Interviewer: The target is a sigma-70 family RNA polymerase sigma factor from Fulvivirga.

Target sequence: MKIDYSLDSENHLQHYLIERSQKGDRKAQGELYHLYVKNMYNICRRMMGNDDDASDVLQDAFVHAFSKLNKLNDKELFPGWLKRIVLNHCIDALRKRKQFEMFENKEVEDEGNENSDWSGYQIKRILKAMDNISVGYRTVLNLYVFEGYDHQEISEILNISTSTSRAQYSKAKEKIRQVLSINVN

Starting minibinder: MRRRRLDLPLALFRAWLRMPDSDFEAAKRASQSSKPTDSDRSASRFVLLFRSLFNGFYWYKNYKI

Structure prediction before any mutation:
Amino acid sequence: MKIDYSLDSENHLQHYLIERSQKGDRKAQGELYHLYVKNMYNICRRMMGNDDDASDVLQDAFVHAFSKLNKLNDKELFPGWLKRIVLNHCIDALRKRKQFEMFENKEVEDEGNENSDWSGYQIKRILKAMDNISVGYRTVLNLYVFEGYDHQEISEILNISTSTSRAQYSKAKEKIRQVLSINVN
Amino acid sequence: MRRRRLDLPLALFRAWLRMPDSDFEAAKRASQSSKPTDSDRSASRFVLLFRSLFNGFYWYKNYKI
């Protein structure tokens, strides 16, 4: 799924909703929320690793976004601006869980045997593995692959070295390859 | 045919996992380019399609209106 954001009458409606939301129109805020909540929830869910934390962060992020919306000068920037607020809330929440502060290799043993057979069962195992790899690996994976940041940007966002960001990404991929029994050529 | 795009999300995921890190990094840069070459367009499409498939997996399972 993608944000349908190219151009046309939808951009005019979105800009109108942003303007009304800046003036405190709660109905406009609700409509703007509904336009973005699906995409922002998916970001939160990938980052937080469980539904309860994702829902809490999502709610907090939208409250923060609407309280700061009057500082947004260019309405074309709203989707990226909102996404950054959401990501910042996720990262802050992860830091409070202490697990984020430790980028150590904590081994969580996977007791199952794996095969190379591709099935719906394998997709579920992949999603479970993404939820269960370490917070540091999952965070770098999400920022690099899904949110499009490079390792320099991730180093600044997470306050880690670029070499750590690269290592965390490579280890995240290796963990997932092991679940799928895929070898690198 | 029962093997047409049956496993498209899985095929893209396998492609990403098999791709060298440097190739995926180059594909990401291509997806951000304002003046892509023809080969850059193919790499860019891979990244965008891969992301769009995984951006939708969680929503309907957990959202209540």
């Amino acid at each position: 799924m993608k944000i349908d954001y190219s151009l046309d009458s939808e951009n005019h409606l979105q800009h109108y909703l942003i303007e009304r939301s800046q003036k405190g129109d709660r109905k406009a805020q609700g409509e703007l929320y509904h336009l973005y909540v699906k995409n922002m929830y998916n970001i939160c869910r990938r980052m937080m690793g469980n539904d309860d934390d994702a829902s809490d962060v999502l709610q907090d992020a939208f409250v923060h976004a609407f309280s700061k919306l009057n500082k947004l000068n260019d309405k074309e920037l709203f989707p990226g601006w909102l996404k950054r607020i959401v990501l910042n809330h996720c990262i802050d929440a992860l830091r409070k869980r202490k697990q984020f502060e430790m980028f150590e290799n904590k081994e969580v043993e996977d007791e199952g045997n794996e095969n190379s057979d591709w099935s719906g069962y394998q997709i579920k195992r992949i999603l479970k593995a993404m939820d269960n790899i370490s917070v540091g690996y999952r965070t770098v994976l999400n920022l690099y692959v899904f949110e499009g940041y490079d390792h320099q940007e991730i180093s600044e966002i997470l306050n880690i070295s670029t070499s750590t960001s690269r290592a965390q990404y490579s280890k995240a991929k290796e963990k997932i390859r092991q679940v799928l029994s895929i070898n690198v050529n | 045919m029962r093997r047409r795009r049956l496993d498209l999300p899985l095929a893209l995921f396998r492609a990403w996992l098999r791709m060298p890190d440097s190739d995926f990094e180059a594909a990401k840069r291509a997806s951000q380019s304002s003046k892509p070459t023809d080969s850059d367009r193919s790499a860019s499409r891979f990244v965008l399609l891969f992301r769009s498939l995984f951006n939708g997996f969680y929503w309907y399972k957990n959202y209540k209106i």

Designer: All structures and outcomes here are computed predictions, with no measured affinity behind them.

Interviewer: What do L10M and R14Y, both in the binder's first helix, do?

Designer: The modelled interface is essentially unchanged, so the starting design stays as the reference, our running best. L10 only grazes target I126, whereas methionine rests against it and Q122. Tyrosine turns a faint contact with target I182 into a fuller one. Neither gain translates into a clear benefit.

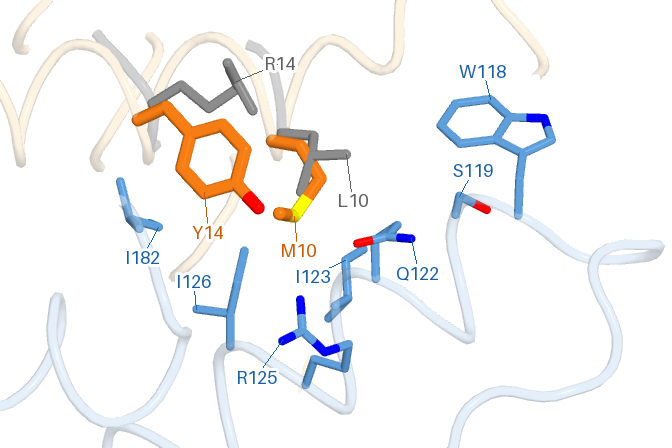
Binder L10M and R14Y near target Q122, I126 and I182, with old side chains gray, new ones orange and target residues blue. In every panel, a dashed line is a polar contact in that particular model; the discussion ignores those that don't recur across predictions.

Interviewer: How about W16Y in helix 1 with K28L in helix 2?

Designer: The modelled interface deteriorates sharply, and the binder cannot be placed reliably. In the reference, W16 lies against target L141, V145, Y169 and K173 and hydrogen-bonds to Y169, while K28 bonds to the backbone of target Y144 and Y149. Tyrosine is smaller than tryptophan and leucine's side chain cannot hydrogen-bond, so either could be responsible.

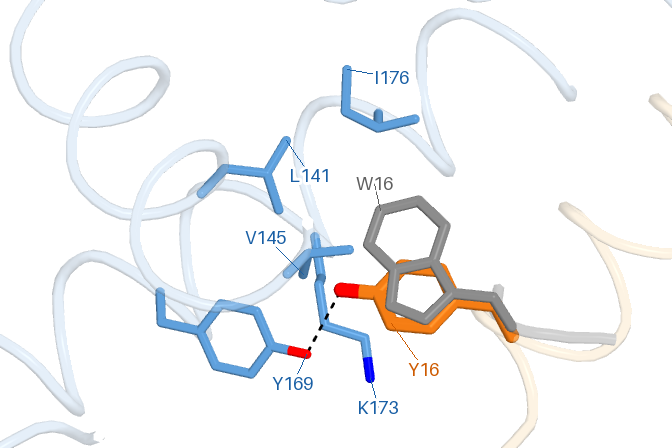
Binder W16Y among target L141, V145, Y169 and K173.

Interviewer: And F24K with Q32K, both in helix 2?

Designer: There is a large deterioration, with no dependable binding arrangement in the model. F24 normally covers target Y144 and V145, and Q32 hydrogen-bonds to the backbone of target G148. Putting a charge on that hydrophobic patch is plausibly costly, though the mutations aren't separated.

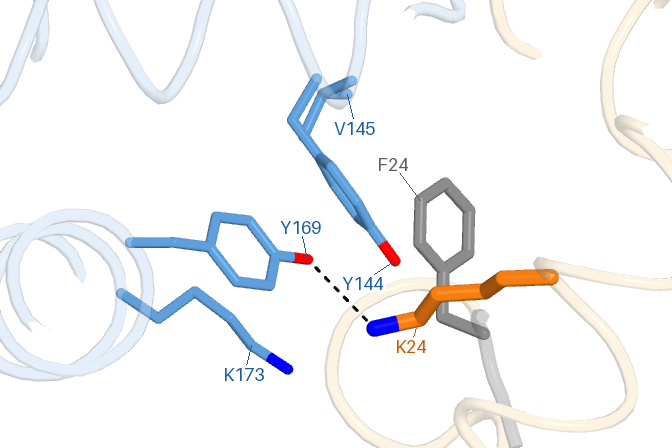
Binder F24K beside target Y144 and V145.

Interviewer: What if L10M is paired with K28Y?

Designer: The modelled interface deteriorates, and the binder's position becomes uncertain. L10M was tolerated alongside R14Y, so suspicion falls on K28Y. Lysine's flexible chain runs along target Y144 and G148 and ends in a group suited to backbone carbonyls, a fit a rigid ring may not reproduce.

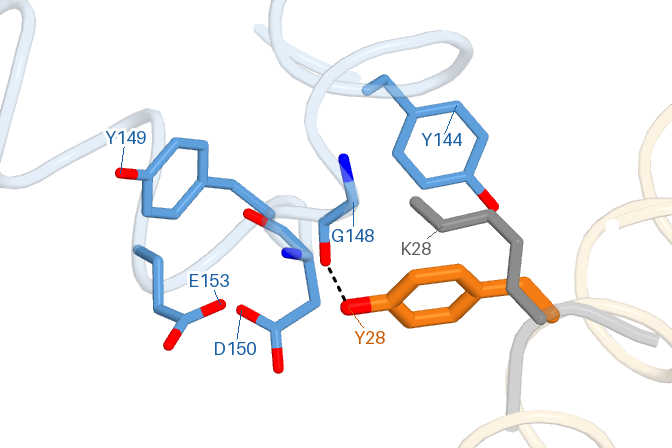
Binder K28Y near target Y144, G148 and Y149.

Interviewer: What happens with R51Q and F54W in helix 3?

Designer: The modelled interface improves greatly, and this becomes the reference. Glutamine keeps arginine's hydrogen bond to the backbone of target V145, with less contact to F146. Where F54 met only target F146, tryptophan also reaches I123, I126 and L127. Binder D7 and L10 pick up target S119, although F13 loses target L180 and D21 its bond to target S170. Better filling of a hydrophobic site is the likely explanation, but R51Q may contribute.

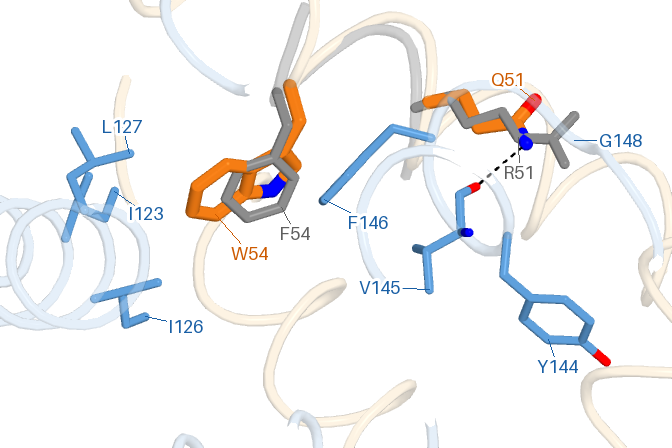
Binder F54W and R51Q with target I123, I126, L127, V145 and F146.

Interviewer: From there, what about W16F and S52G?

Designer: That pair makes the modelled interface deteriorate. Phenylalanine still meets target V145, Y169 and K173, but loses L141 and the hydrogen bonds to Y169 and K173. It is smaller and lacks tryptophan's ring NH. Binder L10 also leaves target I123. Position 52 has no consistent target contact either way, though glycine could loosen helix 3.

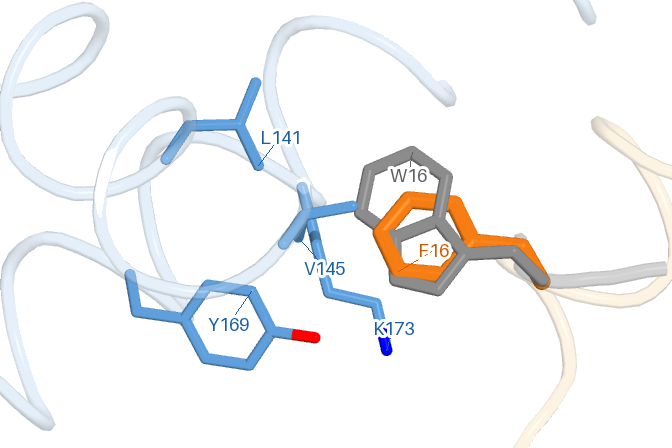
Binder W16F amid target L141, V145, Y169 and K173.

Interviewer: How does R14Y fare alongside N55T in helix 3?

Designer: The modelled interface deteriorates. Y14 gains a hydrogen bond to target Q122, which arginine only brushed, and contact with I182. T55 keeps the backbone bond to target N42 but loses asparagine's bond to R46. Since R14Y was tolerated earlier, I suspect threonine, which is shorter and has no amide.

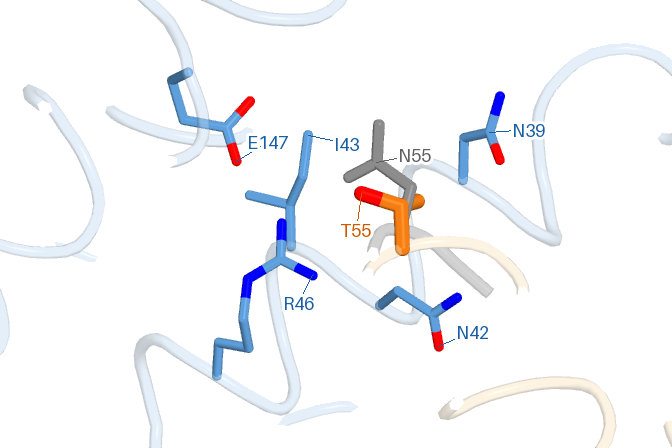
Binder N55T near target N42 and R46.

Interviewer: What of L17F in helix 1 and M19L in the following loop?

Designer: A steep deterioration follows, and the model finds no trustworthy placement. L17 ordinarily sits against target I176 and R177, and the backbones of L17 and M19 bond to target R177 and K173 respectively. Reshaped side chains might disturb that close approach, but there are no reliable new contacts to confirm it.

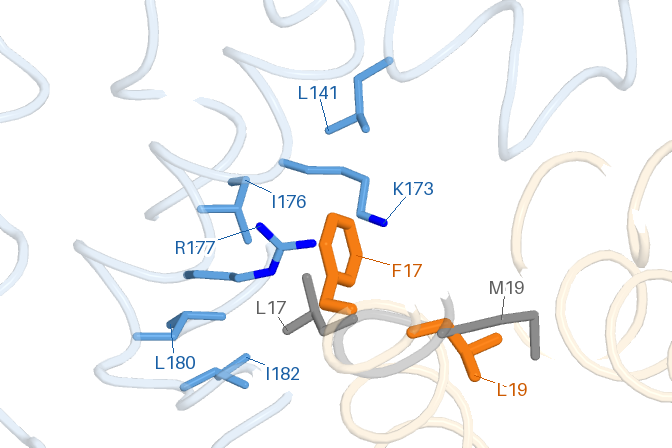
Binder L17F and M19L beside target K173, I176 and R177.

Interviewer: Take D7L in helix 1 and Y58K in the binder's tail.

Designer: The modelled interface deteriorates heavily, and the binder shifts. Leucine cannot make D7's hydrogen bond to target S119. Y58 lay against target Y41, R45, R46 and L127, with a backbone bond to N42. Lysine retains only L127 and brings its positive charge near R45, which probably repels it. Binder W16 also loses its backbone bond to target K173.

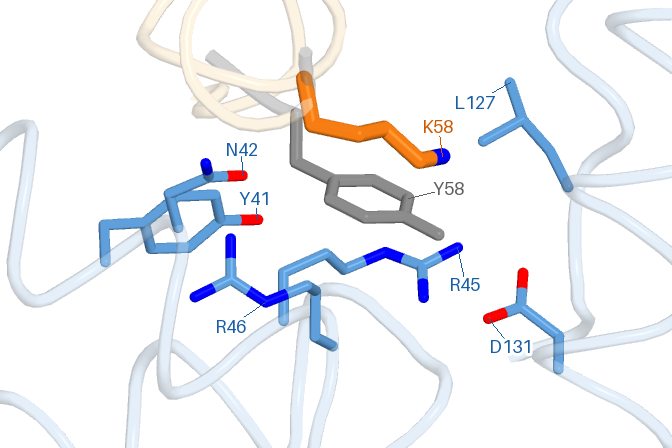
Binder Y58K near target Y41, R45, R46 and L127.

Interviewer: What comes of Q32R in helix 2 and F57G in the tail?

Designer: The modelled interface improves, and both mutations join the reference. Arginine exchanges glutamine's bond to the backbone of target G148 for salt bridges with D150 and E153, a natural match for that acidic patch. Glycine gives up phenylalanine's contact with target I123 but bonds through its backbone to N42, perhaps helped by its flexibility. Binder F13 and N55 gain target F146, while Y58 leaves target R45 and R46. The credit can't be assigned to one mutation.

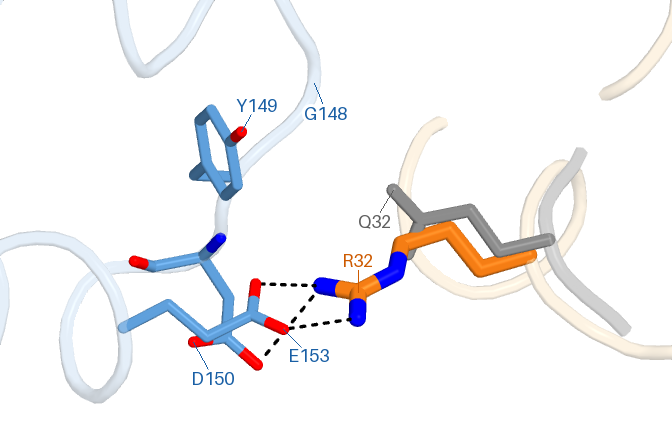
Binder Q32R with target G148, D150 and E153.

Interviewer: And D21W in helix 2 with Q51Y in helix 3?

Designer: The modelled interface deteriorates severely, leaving the binder's placement unresolved. D21 had a salt bridge with target K173, and Q51 a hydrogen bond to the backbone of target V145. Bulky aromatics may be poor substitutes at either polar contact.

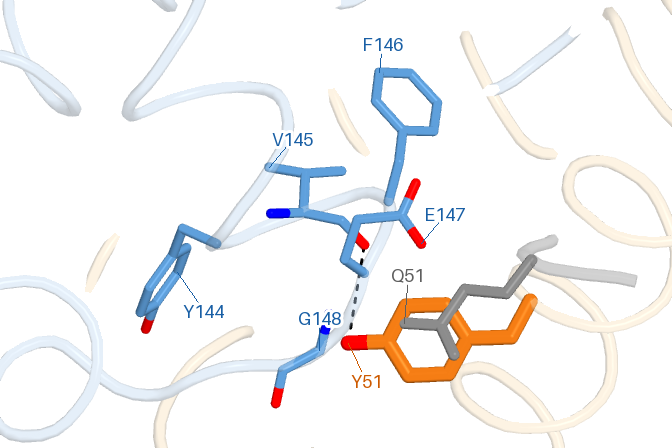
Binder Q51Y near target V145 and F146.

Interviewer: What about W16F combined with W54F?

Designer: Here the deterioration is large. F16 loses target L141 and Y169. F54 keeps target F146 and a backbone bond to R46, but no longer reaches I123 or I126. Binder L6, D7 and L10 all lose target S119 as well. This supports the idea that both sites favor tryptophan's larger ring, without showing each one's share.

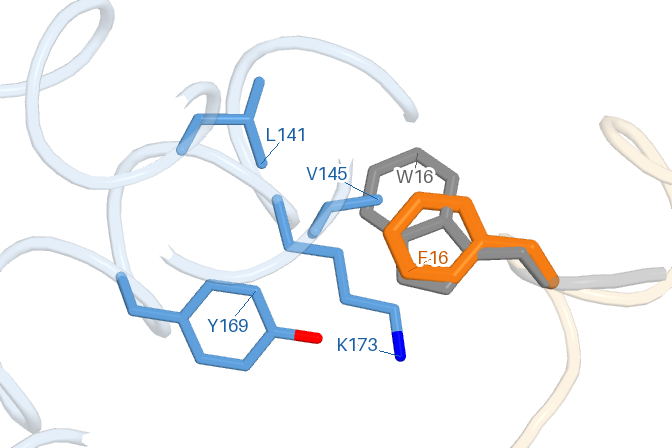
Binder W16F against target L141, V145, Y169 and K173.

Interviewer: How do R32Y and N55S turn out?

Designer: The modelled interface deteriorates markedly. Uncharged tyrosine trades the salt bridges to target D150 and E153 for a bond to the G148 backbone. N55 bonded to target N42, R46 and the F146 backbone, whereas serine merely skims N39, N42 and R46. Like threonine, it seems too short to replace asparagine.

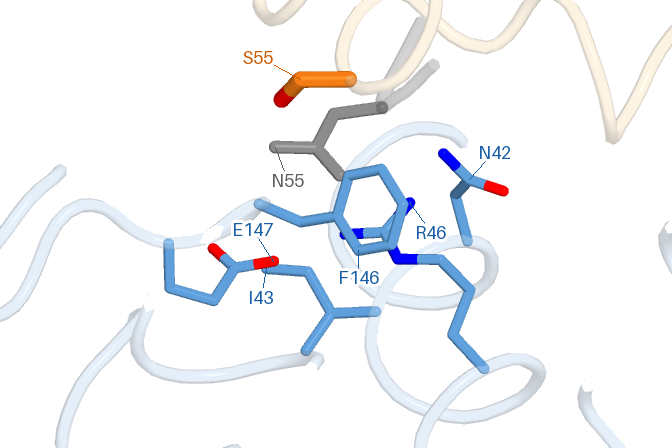
Binder N55S near target N42, R46 and F146.

Interviewer: And R32K with F50W in helix 3?

Designer: Together they cause a large deterioration. Lysine keeps the salt bridge to target E153 and bonds to the G148 backbone, but loses D150, which arginine's broader tip could also reach. W50 retains phenylalanine's contacts with target V145 and F146 and bonds to the V145 backbone, while binder Q51 loses its own bond there. Binder D7 also loses target S119. These changes don't clearly explain so big a decline.

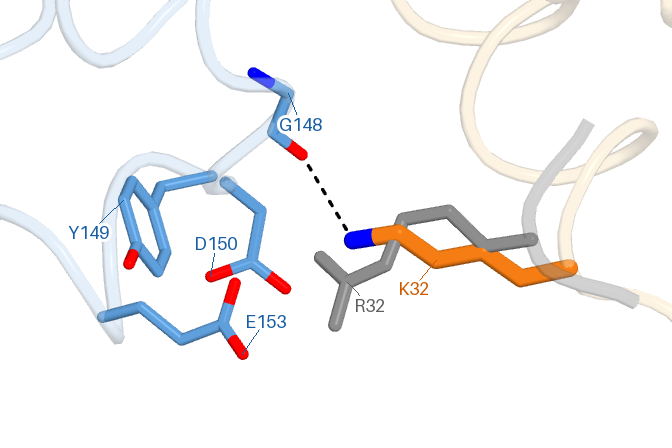
Binder R32K beside target G148, D150 and E153.

Interviewer: What is the effect of W54Y and G57K?

Designer: The modelled interface deteriorates substantially. Like phenylalanine, tyrosine holds target F146 but misses I123 and I126, and the start of the binder's first helix again loses target S119. Lysine forfeits glycine's backbone bond to target N42 and finds no lasting contact. Both losses could matter.

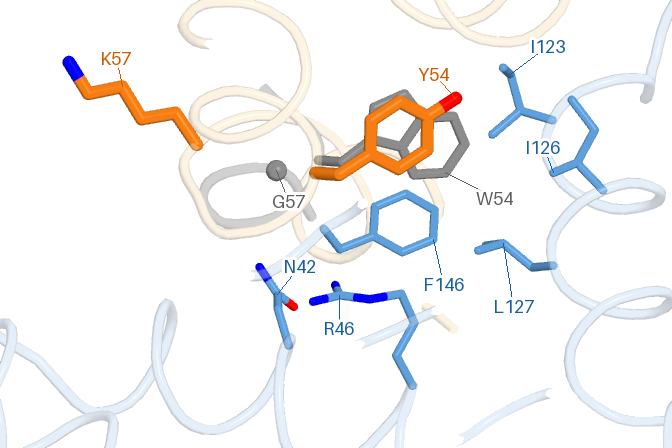
Binder W54Y and G57K with target N42, I123, I126 and F146.

Interviewer: What about R14Q in helix 1 and E25A in helix 2?

Designer: The modelled interface holds about level, so the reference stands. Glutamine loses arginine's contact with target W118. Alanine gives up a salt bridge to target R166 and just grazes Y144. Both original contacts appear dispensable, perhaps because such interactions contribute little when exposed to water.

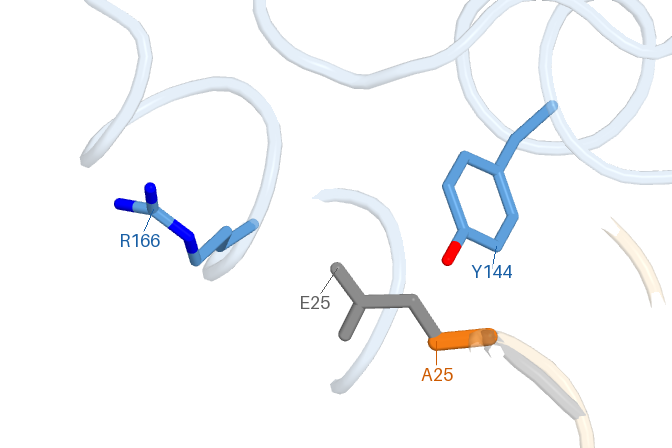
Binder E25A near target Y144 and R166.

Interviewer: And L17Y in helix 1 with Y58I in the tail?

Designer: The modelled interface deteriorates by a wide margin. Y17 lies against target K173 and R177 and hydrogen-bonds to R177, but loses leucine's contact with I176. Isoleucine loses Y58's contact with target K38, and binder W16 its backbone bond to target K173. A ring may fit position 17 poorly, as L17F also suggests, though neither was tried alone.

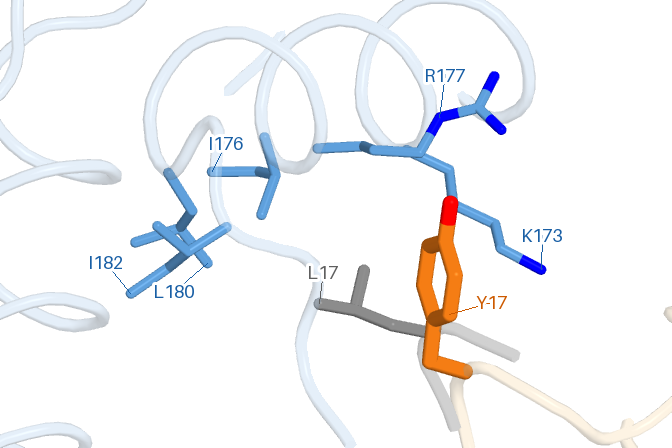
Binder L17Y beside target K173, I176 and R177.

Interviewer: Which design comes out best overall?

Designer: The one carrying Q32R, R51Q, F54W and F57G. Its modelled interface is confidently predicted and greatly improved over the start.

Final sequence: MRRRRLDLPLALFRAWLRMPDSDFEAAKRASRSSKPTDSDRSASRFVLLFQSLWNGGYWYKNYKI

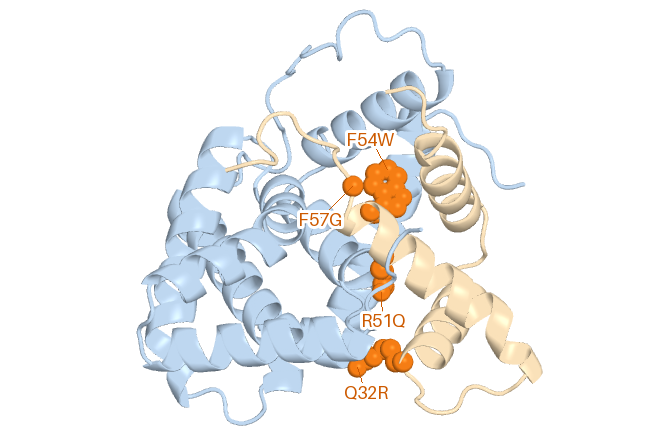
The final complex, with the target pale blue, the binder pale orange and side chains that differ from the start as orange spheres.

Interviewer: So what does this target want from a binder?

Designer: The predictions favor a hydrophobic core built on tryptophans: binder W16 against target L141, V145, Y169 and K173, and W54 across target I123, I126 and F146. Around them, binder F13 and L17 cover target I176, F24 covers target Y144 and V145, and F50 covers target V145 and F146.

At the polar sites they favor binder D21 opposite target K173, K28 reaching the backbone of target Y144 and Y149, and R32 spanning target D150 and E153. Binder Q51 offers an amide to the target V145 backbone, N55 links target N42, R46 and F146, and G57 brings the tail's backbone to target N42. Binder positions 10, 14 and 25 look more forgiving.

They disfavor smaller rings at binder positions 16 and 54, added aromatic bulk at 17, 21, 28, 50 or 51, short side chains at 55, and lysine at 24, 57 or 58. Since every mutation came in a pair, each of these preferences remains an inference.